# Reading a Binder Interface, Swap by Swap

The target is a DUF4833 domain-containing protein from Chitinophagaceae.

Target sequence: MKRNLFLMALCCLTFLLGAAQQGFPVPERDVLQLFYLQRTPNHNTVVYELNFKDGKLDVRNPVHPFWIRYTEQKQRAELSWIQRTFAYGVKAKMQADSSYIIKLVSYSHFSMTLKKGADGKYKIYAPINQQLMVLDRIFVKITGGSMWSPDIEYFELSGWDPATGKAVSERKKVLKDVAKS

Starting binder, a 72-residue minibinder: MTLQEKVLEAFIKTPEFQKLQKEILGDSPLDLDNMSQEQAKKVDKAFRAALRKYVKKKGGEVAEAMKDLLEE

Folding the sequences together gives this model.
Amino acid sequence: MKRNLFLMALCCLTFLLGAAQQGFPVPERDVLQLFYLQRTPNHNTVVYELNFKDGKLDVRNPVHPFWIRYTEQKQRAELSWIQRTFAYGVKAKMQADSSYIIKLVSYSHFSMTLKKGADGKYKIYAPINQQLMVLDRIFVKITGGSMWSPDIEYFELSGWDPATGKAVSERKKVLKDVAKS
Amino acid sequence: MTLQEKVLEAFIKTPEFQKLQKEILGDSPLDLDNMSQEQAKKVDKAFRAALRKYVKKKGGEVAEAMKDLLEE
């Protein structure tokens, strides 16, 4: 009785603390979802999913980004051309081993790898704490600036260690001038 | 930086791009996160057409690098 009440209270507290610390919604993960991107102050979320065509991964566009419009009716919406081109689109390059190098159009310094994990399922791998981990979330803390030159305080990568299943995260401080060097 | 990225960076700094942004949005900033679908369609059409014109003027290697981006 006490252990069950404590465990339920701990789960509720953990959930509330996580939501209260950032206040961002968490998209419902499906089998195609690779990772998602959020940035302050806007709750609209870009989800990146596997792009299968006729049962096969699309070699030219293996990753498809789309909106969840949380500030509206929480509907799925396609990114527009300008949103893909200048902000939230991805570029993919197939490697000799059939993995893909994936980069965000808005931050080409950050390189990710799309490949099958040990379970045969595609995942995005990225360095988190200097080790390749499965990426789940990119979070960008913006404090000002413009759409073309945002003042980014930090970004945070979250995911899990594929060997242990443990959650991992890393917060990286970014200044506009430092990001160029 | 790829040639495509360099072309896009140069394009957004042109007076033509800045004039177009003002024509479509007035004094309002471009806000890619909060545009309605209808605003996004208008912005797409105008800015894509302007980029296509800019790329055509540059020609050559630039046109080839931008081909996939502009084919829709």

Every structure and every binding outcome below is computed from modelled complexes of the two proteins; none has been measured.

## Round 1: Gln21 to Thr

What happens when Gln21, on the binder's second helix, is swapped for the shorter Thr?

Prediction: with Gln21 to Thr, predicted affinity is lower. Gln21 has only a loose contact with the target's Trp148, and Thr21 has no steady contact at all. Binder residues Asp33 and Asn34 also lose their contacts with target Asn42. A shorter side chain may simply reach less here. The starting design remains the working design.

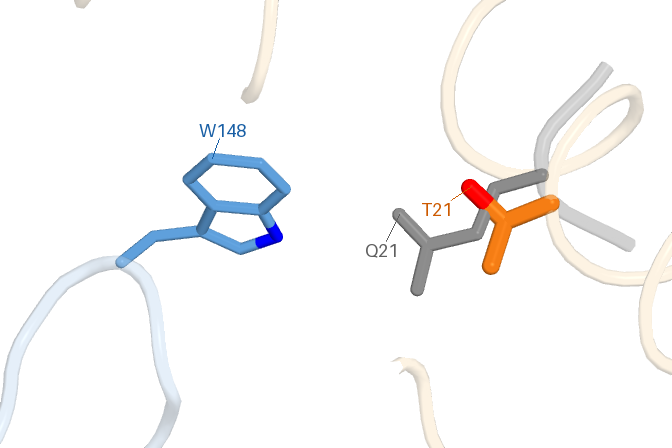
Gln21 to Thr near target Trp148, with the old side chain in gray, the new one in orange and the target in blue. Here and below, any dashes link polar atoms that lie close in one sampled model; the discussion ignores those that don't recur across predictions.

## Round 2: Leu30 to Asp and Gln37 to Asp

Two acids enter together, Asp30 on helix 3 and Asp37 on helix 4. How does the target receive them?

Prediction: with Leu30 to Asp and Gln37 to Asp, the modelled interface improves. Leu30 gives up its packing against target Trp148, and Asp30 sits loosely near Pro41 and Asn42. Gln37 has little contact with target Ala77, whereas Asp37 forms a salt bridge with target Arg69. That pairing of opposite charges probably helps, though the round cannot separate the two swaps. Both are carried into the working design.

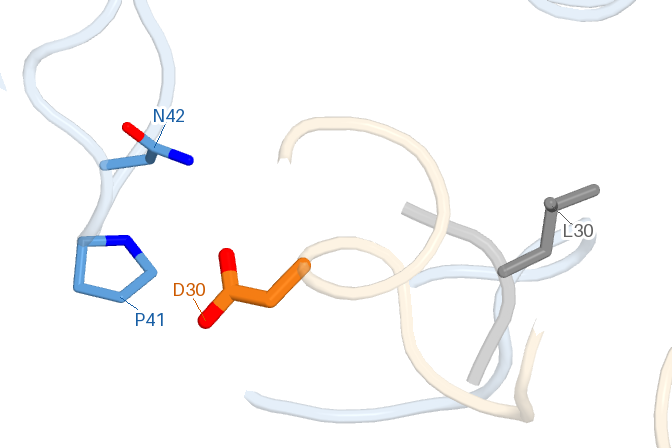
Leu30 to Asp near target Pro41 and Asn42, with the old binder laid onto the new pose.

## Round 3: Glu5 to Asp and Asp33 to Ala

Glu5 on helix 1 keeps its charge but shortens; Asp33 on helix 3 loses its charge altogether. What follows?

Prediction: with Glu5 to Asp and Asp33 to Ala, predicted affinity is far lower. Asp5 keeps the salt bridge to target Lys91. Asp33 has a salt bridge with target Arg39, a hydrogen bond to Tyr88 and packing against Trp67 and Tyr88; Ala33 keeps only the Trp67 contact. Losing the negative charge beside Arg39 is the likelier cause, although the swaps are not tested apart. Neither is kept.

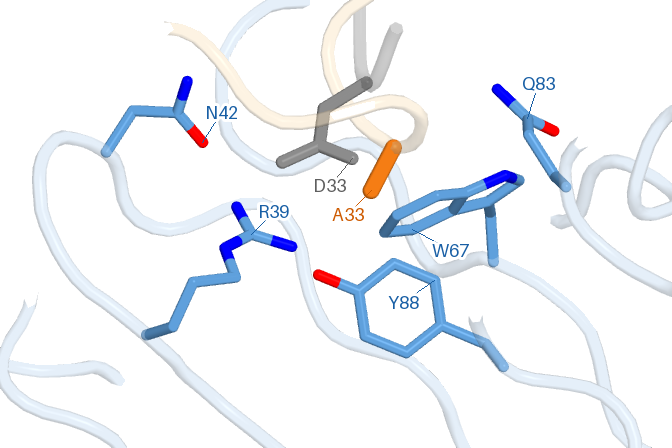
Asp33 to Ala, with target Arg39, Asn42, Trp67, Gln83 and Tyr88.

## Round 4: Leu32 to Ile and Glu72 to Gln

Leu32 on helix 3 changes shape, and Glu72, in the loop at the binder's end, loses its charge. Does the interface tolerate this?

Prediction: the modelled interface deteriorates with Leu32 to Ile and Glu72 to Gln. Ile32 keeps the backbone hydrogen bond to target Gln83 and gains contact with Ile82, but loses Trp148. Gln72 still hydrogen-bonds to target Arg84, without the salt bridge or the earlier contacts with Trp81. A neutral side chain probably holds an arginine less firmly, but either swap could contribute. The working design is unchanged.

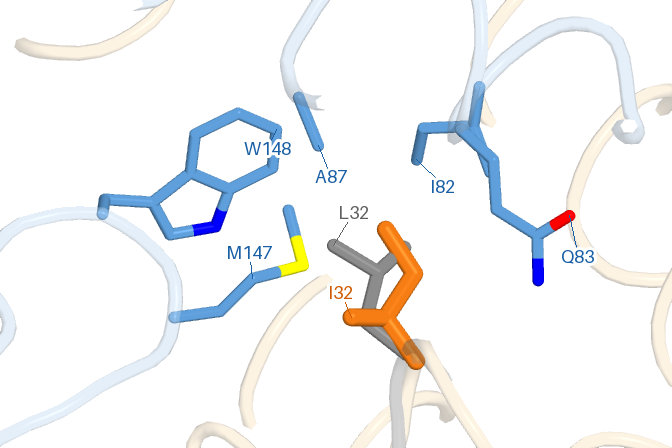
Leu32 to Ile, with target Ile82, Gln83, Ala87, Met147 and Trp148.

## Round 5: Met35 to Arg and Asp37 to Asn

What if a positive charge arrives at loop position 35 while Asp37 becomes neutral?

Prediction: with Met35 to Arg and Asp37 to Asn, predicted affinity is far lower. Met35 packs against target Gln83; Arg35 gives that up, and its backbone hydrogen-bonds to target Arg69. Asp37 loses its salt bridge with the same Arg69, and the backbone of Asn37 bonds to the target's Glu72 instead. The pair makes the binder more positive beside an arginine, a plausible cause. Both swaps are dropped.

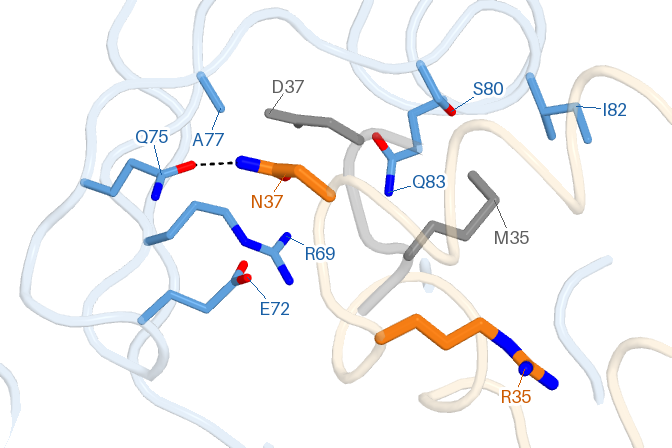
Met35 to Arg and Asp37 to Asn, with target Arg69, Glu72, Gln75, Ala77, Ser80, Ile82 and Gln83.

## Round 6: Leu69 to Glu and Glu72 to Asp

Leu69, on the last helix, becomes charged, and Glu72 becomes a shorter acid. Is the binder's tail this flexible?

Prediction: the modelled interface deteriorates badly with Leu69 to Glu and Glu72 to Asp. Glu69 still packs against target Trp81 and hydrogen-bonds to it, but loses Thr85. Asp72 has no steady target contact, where Glu72 reaches both Trp81 and Arg84. The shorter acid may fall short of Arg84, though the result belongs to the pair. The working design stands.

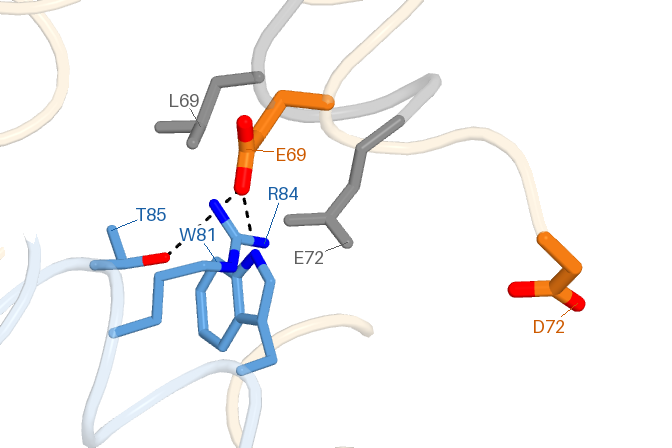
Leu69 to Glu and Glu72 to Asp, with target Trp81, Arg84 and Thr85.

## Round 7: Gln21 to Thr, again

The swap from round 1 returns, now in a binder that carries Asp30 and Asp37. Does the background matter?

Prediction: with Gln21 to Thr, predicted affinity is higher this time. Gln21 now packs against target Met147 and hydrogen-bonds to Trp148. Thr21 keeps both contacts and adds packing against Trp148, while binder residues Phe17 and Leu25 gain contacts with Phe86 and Trp148. The compact side chain seems to suit this version of the interface, so the value of a swap can depend on its surroundings. Thr21 joins the working design.

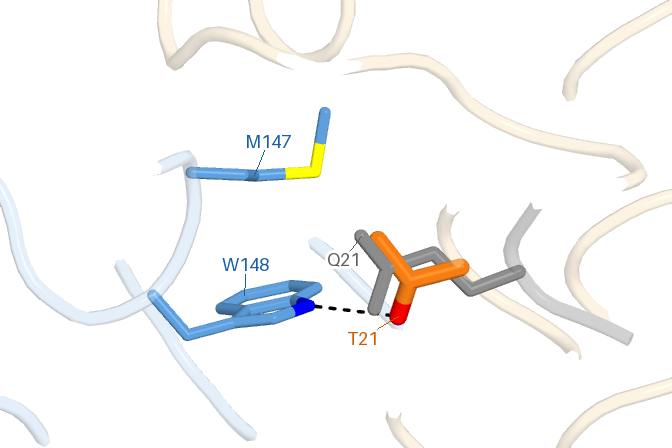
Gln21 to Thr, with target Met147 and Trp148.

## Round 8: Ile12 to Gln and Arg48 to Lys

Ile12 on helix 1 becomes polar, and Arg48 on helix 4 becomes another positive residue. What changes?

Prediction: with Ile12 to Gln and Arg48 to Lys, the modelled interface improves. Gln12 still packs against target Phe86, as Ile12 does, and Lys48 still packs against Trp81, as Arg48 does. Elsewhere, binder Asp68 loses a salt bridge with target Arg60. These contacts do not explain the gain. Both swaps are carried forward.

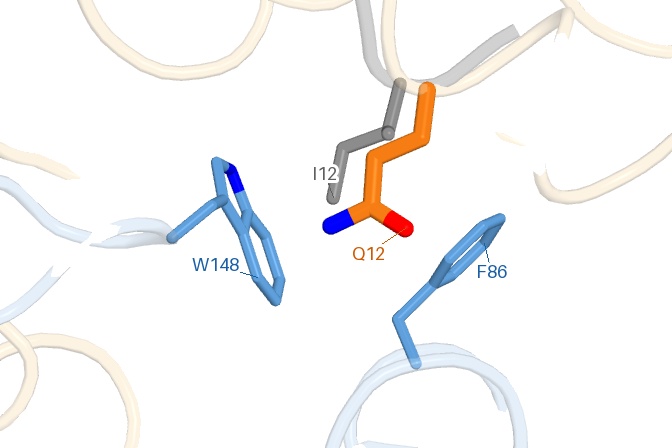
Ile12 to Gln, with target Phe86 and Trp148.

## Round 9: Phe17 to Tyr and Pro29 to Val

Phe17 on helix 2 gains a hydroxyl, and Pro29 on helix 3 becomes Val. Can the surface absorb both?

Prediction: predicted affinity is lower with Phe17 to Tyr and Pro29 to Val. Tyr17 keeps Phe17's contacts with target Phe86 and Trp148. Val29 trades Pro29's contacts with Ile142 and Met147 for one with Ser146, and binder residues Thr21 and Asp27 lose hydrogen bonds to Trp148 and Met147. Less greasy contact around position 29 may contribute. Phe17 and Pro29 stay.

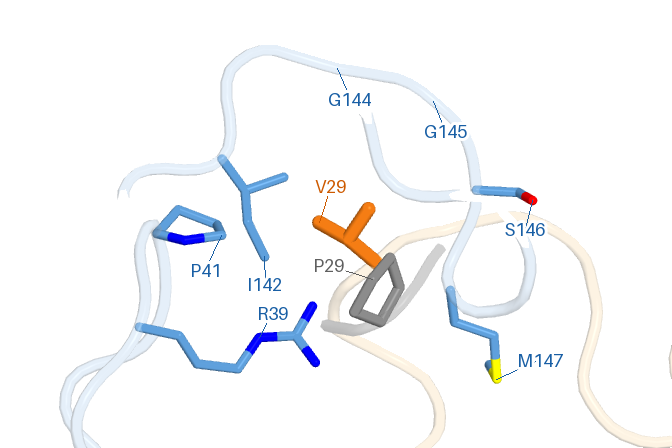
Pro29 to Val, with target Arg39, Pro41, Ile142, Gly144, Gly145, Ser146 and Met147.

## Round 10: Asp30 to Glu

What does a longer acid do at position 30 on helix 3?

Prediction: with Asp30 to Glu, predicted affinity is about the same. Asp30 hydrogen-bonds to target Asn42; Glu30 packs against Pro41 instead. Binder Asp33 also loses its contacts with Asn42 and Asn44. The exchange appears roughly even, and the working design keeps Asp30.

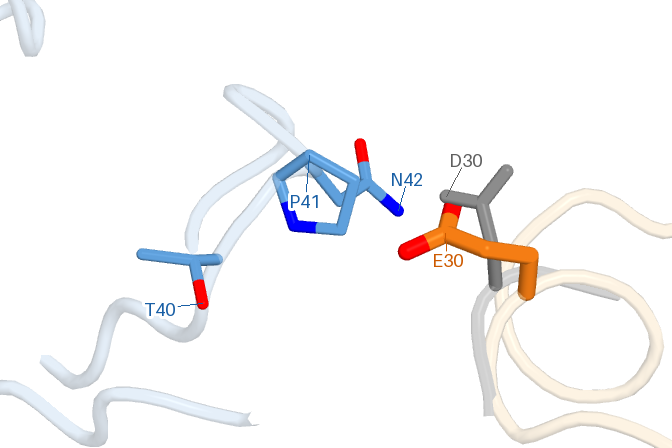
Asp30 to Glu, with target Thr40, Pro41 and Asn42.

## Round 11: Asp30 to Gln

And if position 30 has no charge at all?

Prediction: Asp30 to Gln leaves the modelled interface essentially unchanged. Like Glu30, Gln30 gives up the hydrogen bond to target Asn42 and packs against Pro41. Since a neutral side chain does as well as either acid, charge at this position probably matters little. Asp30 stays.

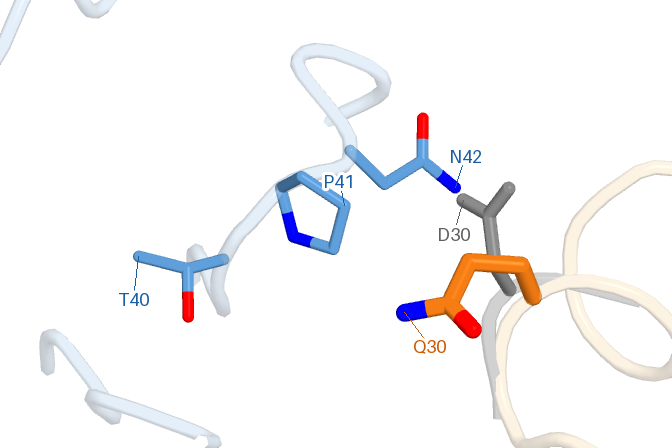
Asp30 to Gln, with target Thr40, Pro41 and Asn42.

## Round 12: Gln12 to Glu and Leu32 to Tyr

Gln12 becomes acidic, and Leu32 becomes a large aromatic residue. Does more surface mean a better fit?

Prediction: with Gln12 to Glu and Leu32 to Tyr, the modelled interface deteriorates. Glu12 keeps its contact with target Phe86. Tyr32 keeps all Leu32's contacts and adds Ile82 and Ala87, yet binder residues Thr21 and Asp27 lose theirs with Met147. The bulkier ring may disturb its neighbours, but the swaps are not separated. Neither is adopted.

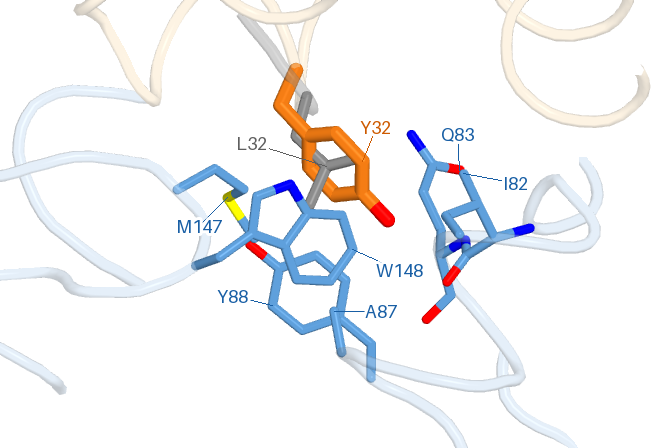
Leu32 to Tyr, with target Ile82, Gln83, Ala87, Tyr88, Met147 and Trp148.

## Round 13: Ala40 to Pro and Glu72 to Asp

Proline enters helix 4, and position 72 again tries the shorter acid. How do they fare together?

Prediction: predicted affinity is far lower with Ala40 to Pro and Glu72 to Asp. Position 40 sits only loosely near target Ser80 before and after. Asp72 loses the salt bridge with target Arg84, as in round 6, and binder Val43 loses Ile82. The missing charge pair is one likely contributor; the proline's share is unknown. The working design is unchanged.

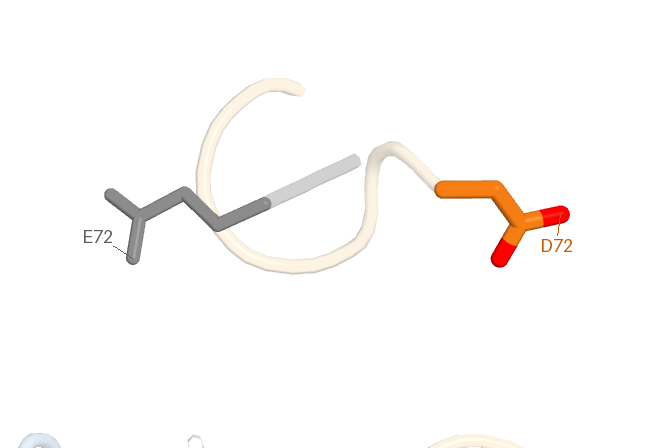
Glu72 to Asp, with the old binder laid onto the new pose and no target residue close enough to be drawn.

## Round 14: Gln12 to Ala and Asp27 to Tyr

Gln12 shrinks, while Asp27, in a loop, becomes large and aromatic. Does either side chain matter?

Prediction: with Gln12 to Ala and Asp27 to Tyr, predicted affinity hardly moves. Ala12 still packs against target Phe86, and position 27 keeps its backbone-to-backbone hydrogen bond with Met147. That bond does not rely on the side chain, which may be why the change is tolerated. Neither swap is carried forward.

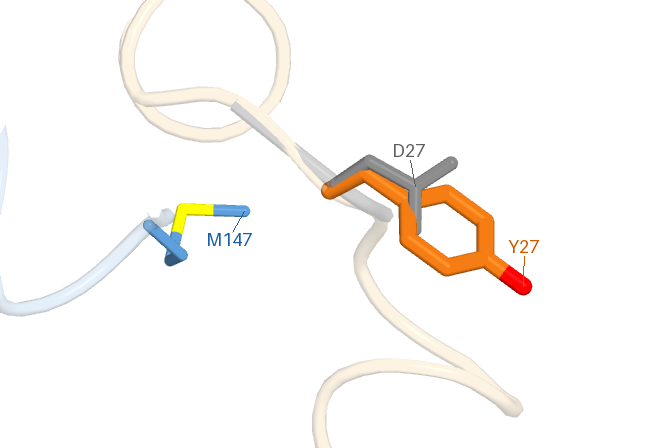
Asp27 to Tyr, with target Met147.

## Round 15: Met35 to Phe and Leu69 to Pro

Met35 becomes aromatic, and Leu69 becomes proline. What does the model make of the pair?

Prediction: the modelled interface deteriorates sharply with Met35 to Phe and Leu69 to Pro. Phe35 keeps the packing against target Gln83 and adds a backbone hydrogen bond to Arg69. Pro69 loses Leu69's backbone hydrogen bond to Trp81 and its contact with Thr85, keeping only a loose touch on Trp81. The damage at position 69 looks the likelier cause, but it is not isolated. Both are set aside.

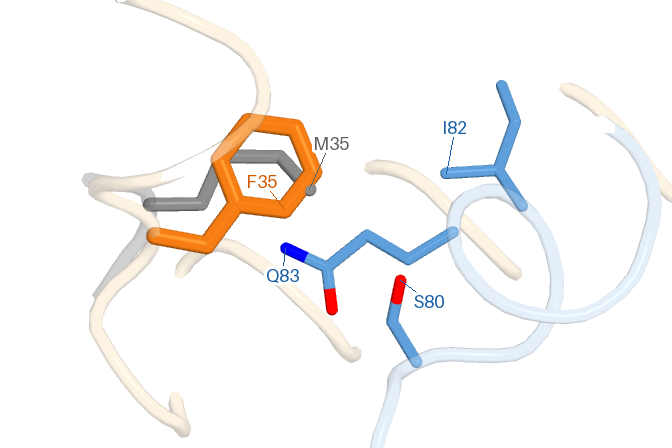
Met35 to Phe, with target Ser80, Ile82 and Gln83.

## Round 16: Ser28 to Asp

Can loop position 28 take a negative charge?

Prediction: with Ser28 to Asp, predicted affinity is about the same. Either residue sits only loosely near target Met147. Nearby, binder Pro29 exchanges Ile142 for Ser146, and Asp30 adds packing against Asn42. With so little contact at position 28, a small effect is unsurprising. Ser28 stays.

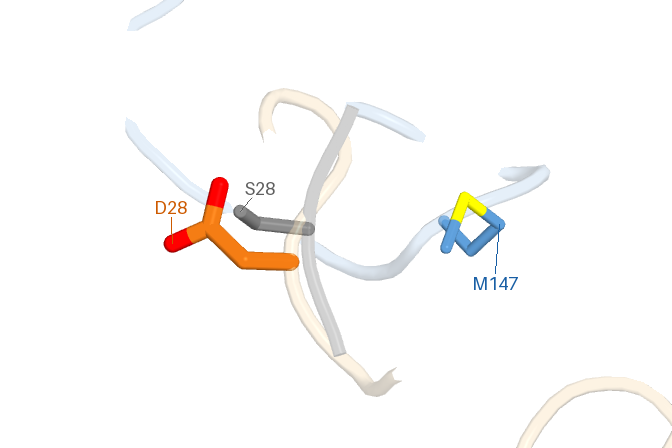
Ser28 to Asp, with target Met147.

## The best design

The best design is the working design from round 8, carrying Thr21, Asp30, Asp37, Gln12 and Lys48. Its predicted affinity is far higher than the starting binder's.

Final binder sequence: MTLQEKVLEAFQKTPEFQKLTKEILGDSPDDLDNMSDEQAKKVDKAFKAALRKYVKKKGGEVAEAMKDLLEE

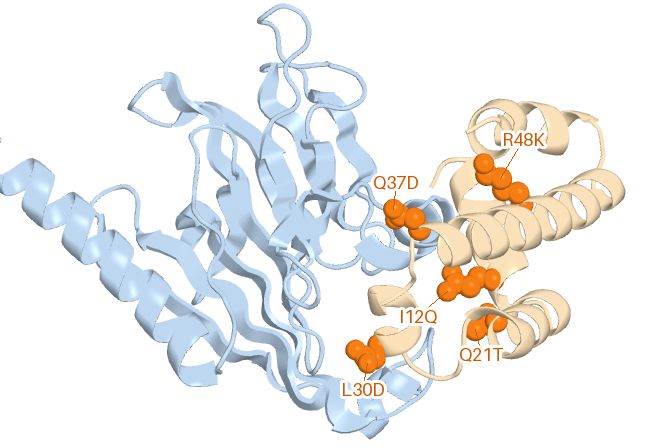
The whole final complex, with the target in pale blue, the binder in pale orange and the side chains that differ from the start as orange spheres.

## What this target wants from a binder

The predictions favor acids facing the target's basic residues: Asp33 for Arg39, Asp37 for Arg69 and Glu72 for Arg84. Removing the charge at 33 or 37, or shortening the acid at 72, goes with a large predicted loss each time, always alongside a second swap. Glu5 pairs with Lys91, where Asp keeps the contact.

They also favor greasy side chains against the target's aromatic and greasy surface. Leu8, Phe11 and Phe17 meet Phe86; Phe17, Leu25 and Leu32 meet Trp148; Val43 and Phe47 meet Ile82; Leu51 and Leu69 meet Trp81. At 32, both Ile and Tyr come with lower predicted affinity, and at 69, Glu and Pro come with much lower, though never alone. Thr21 helps only once Asp30 and Asp37 are present.

Some positions look forgiving: 30 accepts Asp, Glu or Gln, and 28 accepts Ser or Asp. The things to avoid are neutralizing the key acids, adding positive charge near Arg69, and putting charge or proline at 69. Nor should contacts simply be counted, since Tyr32 gains several in a round that still comes out worse.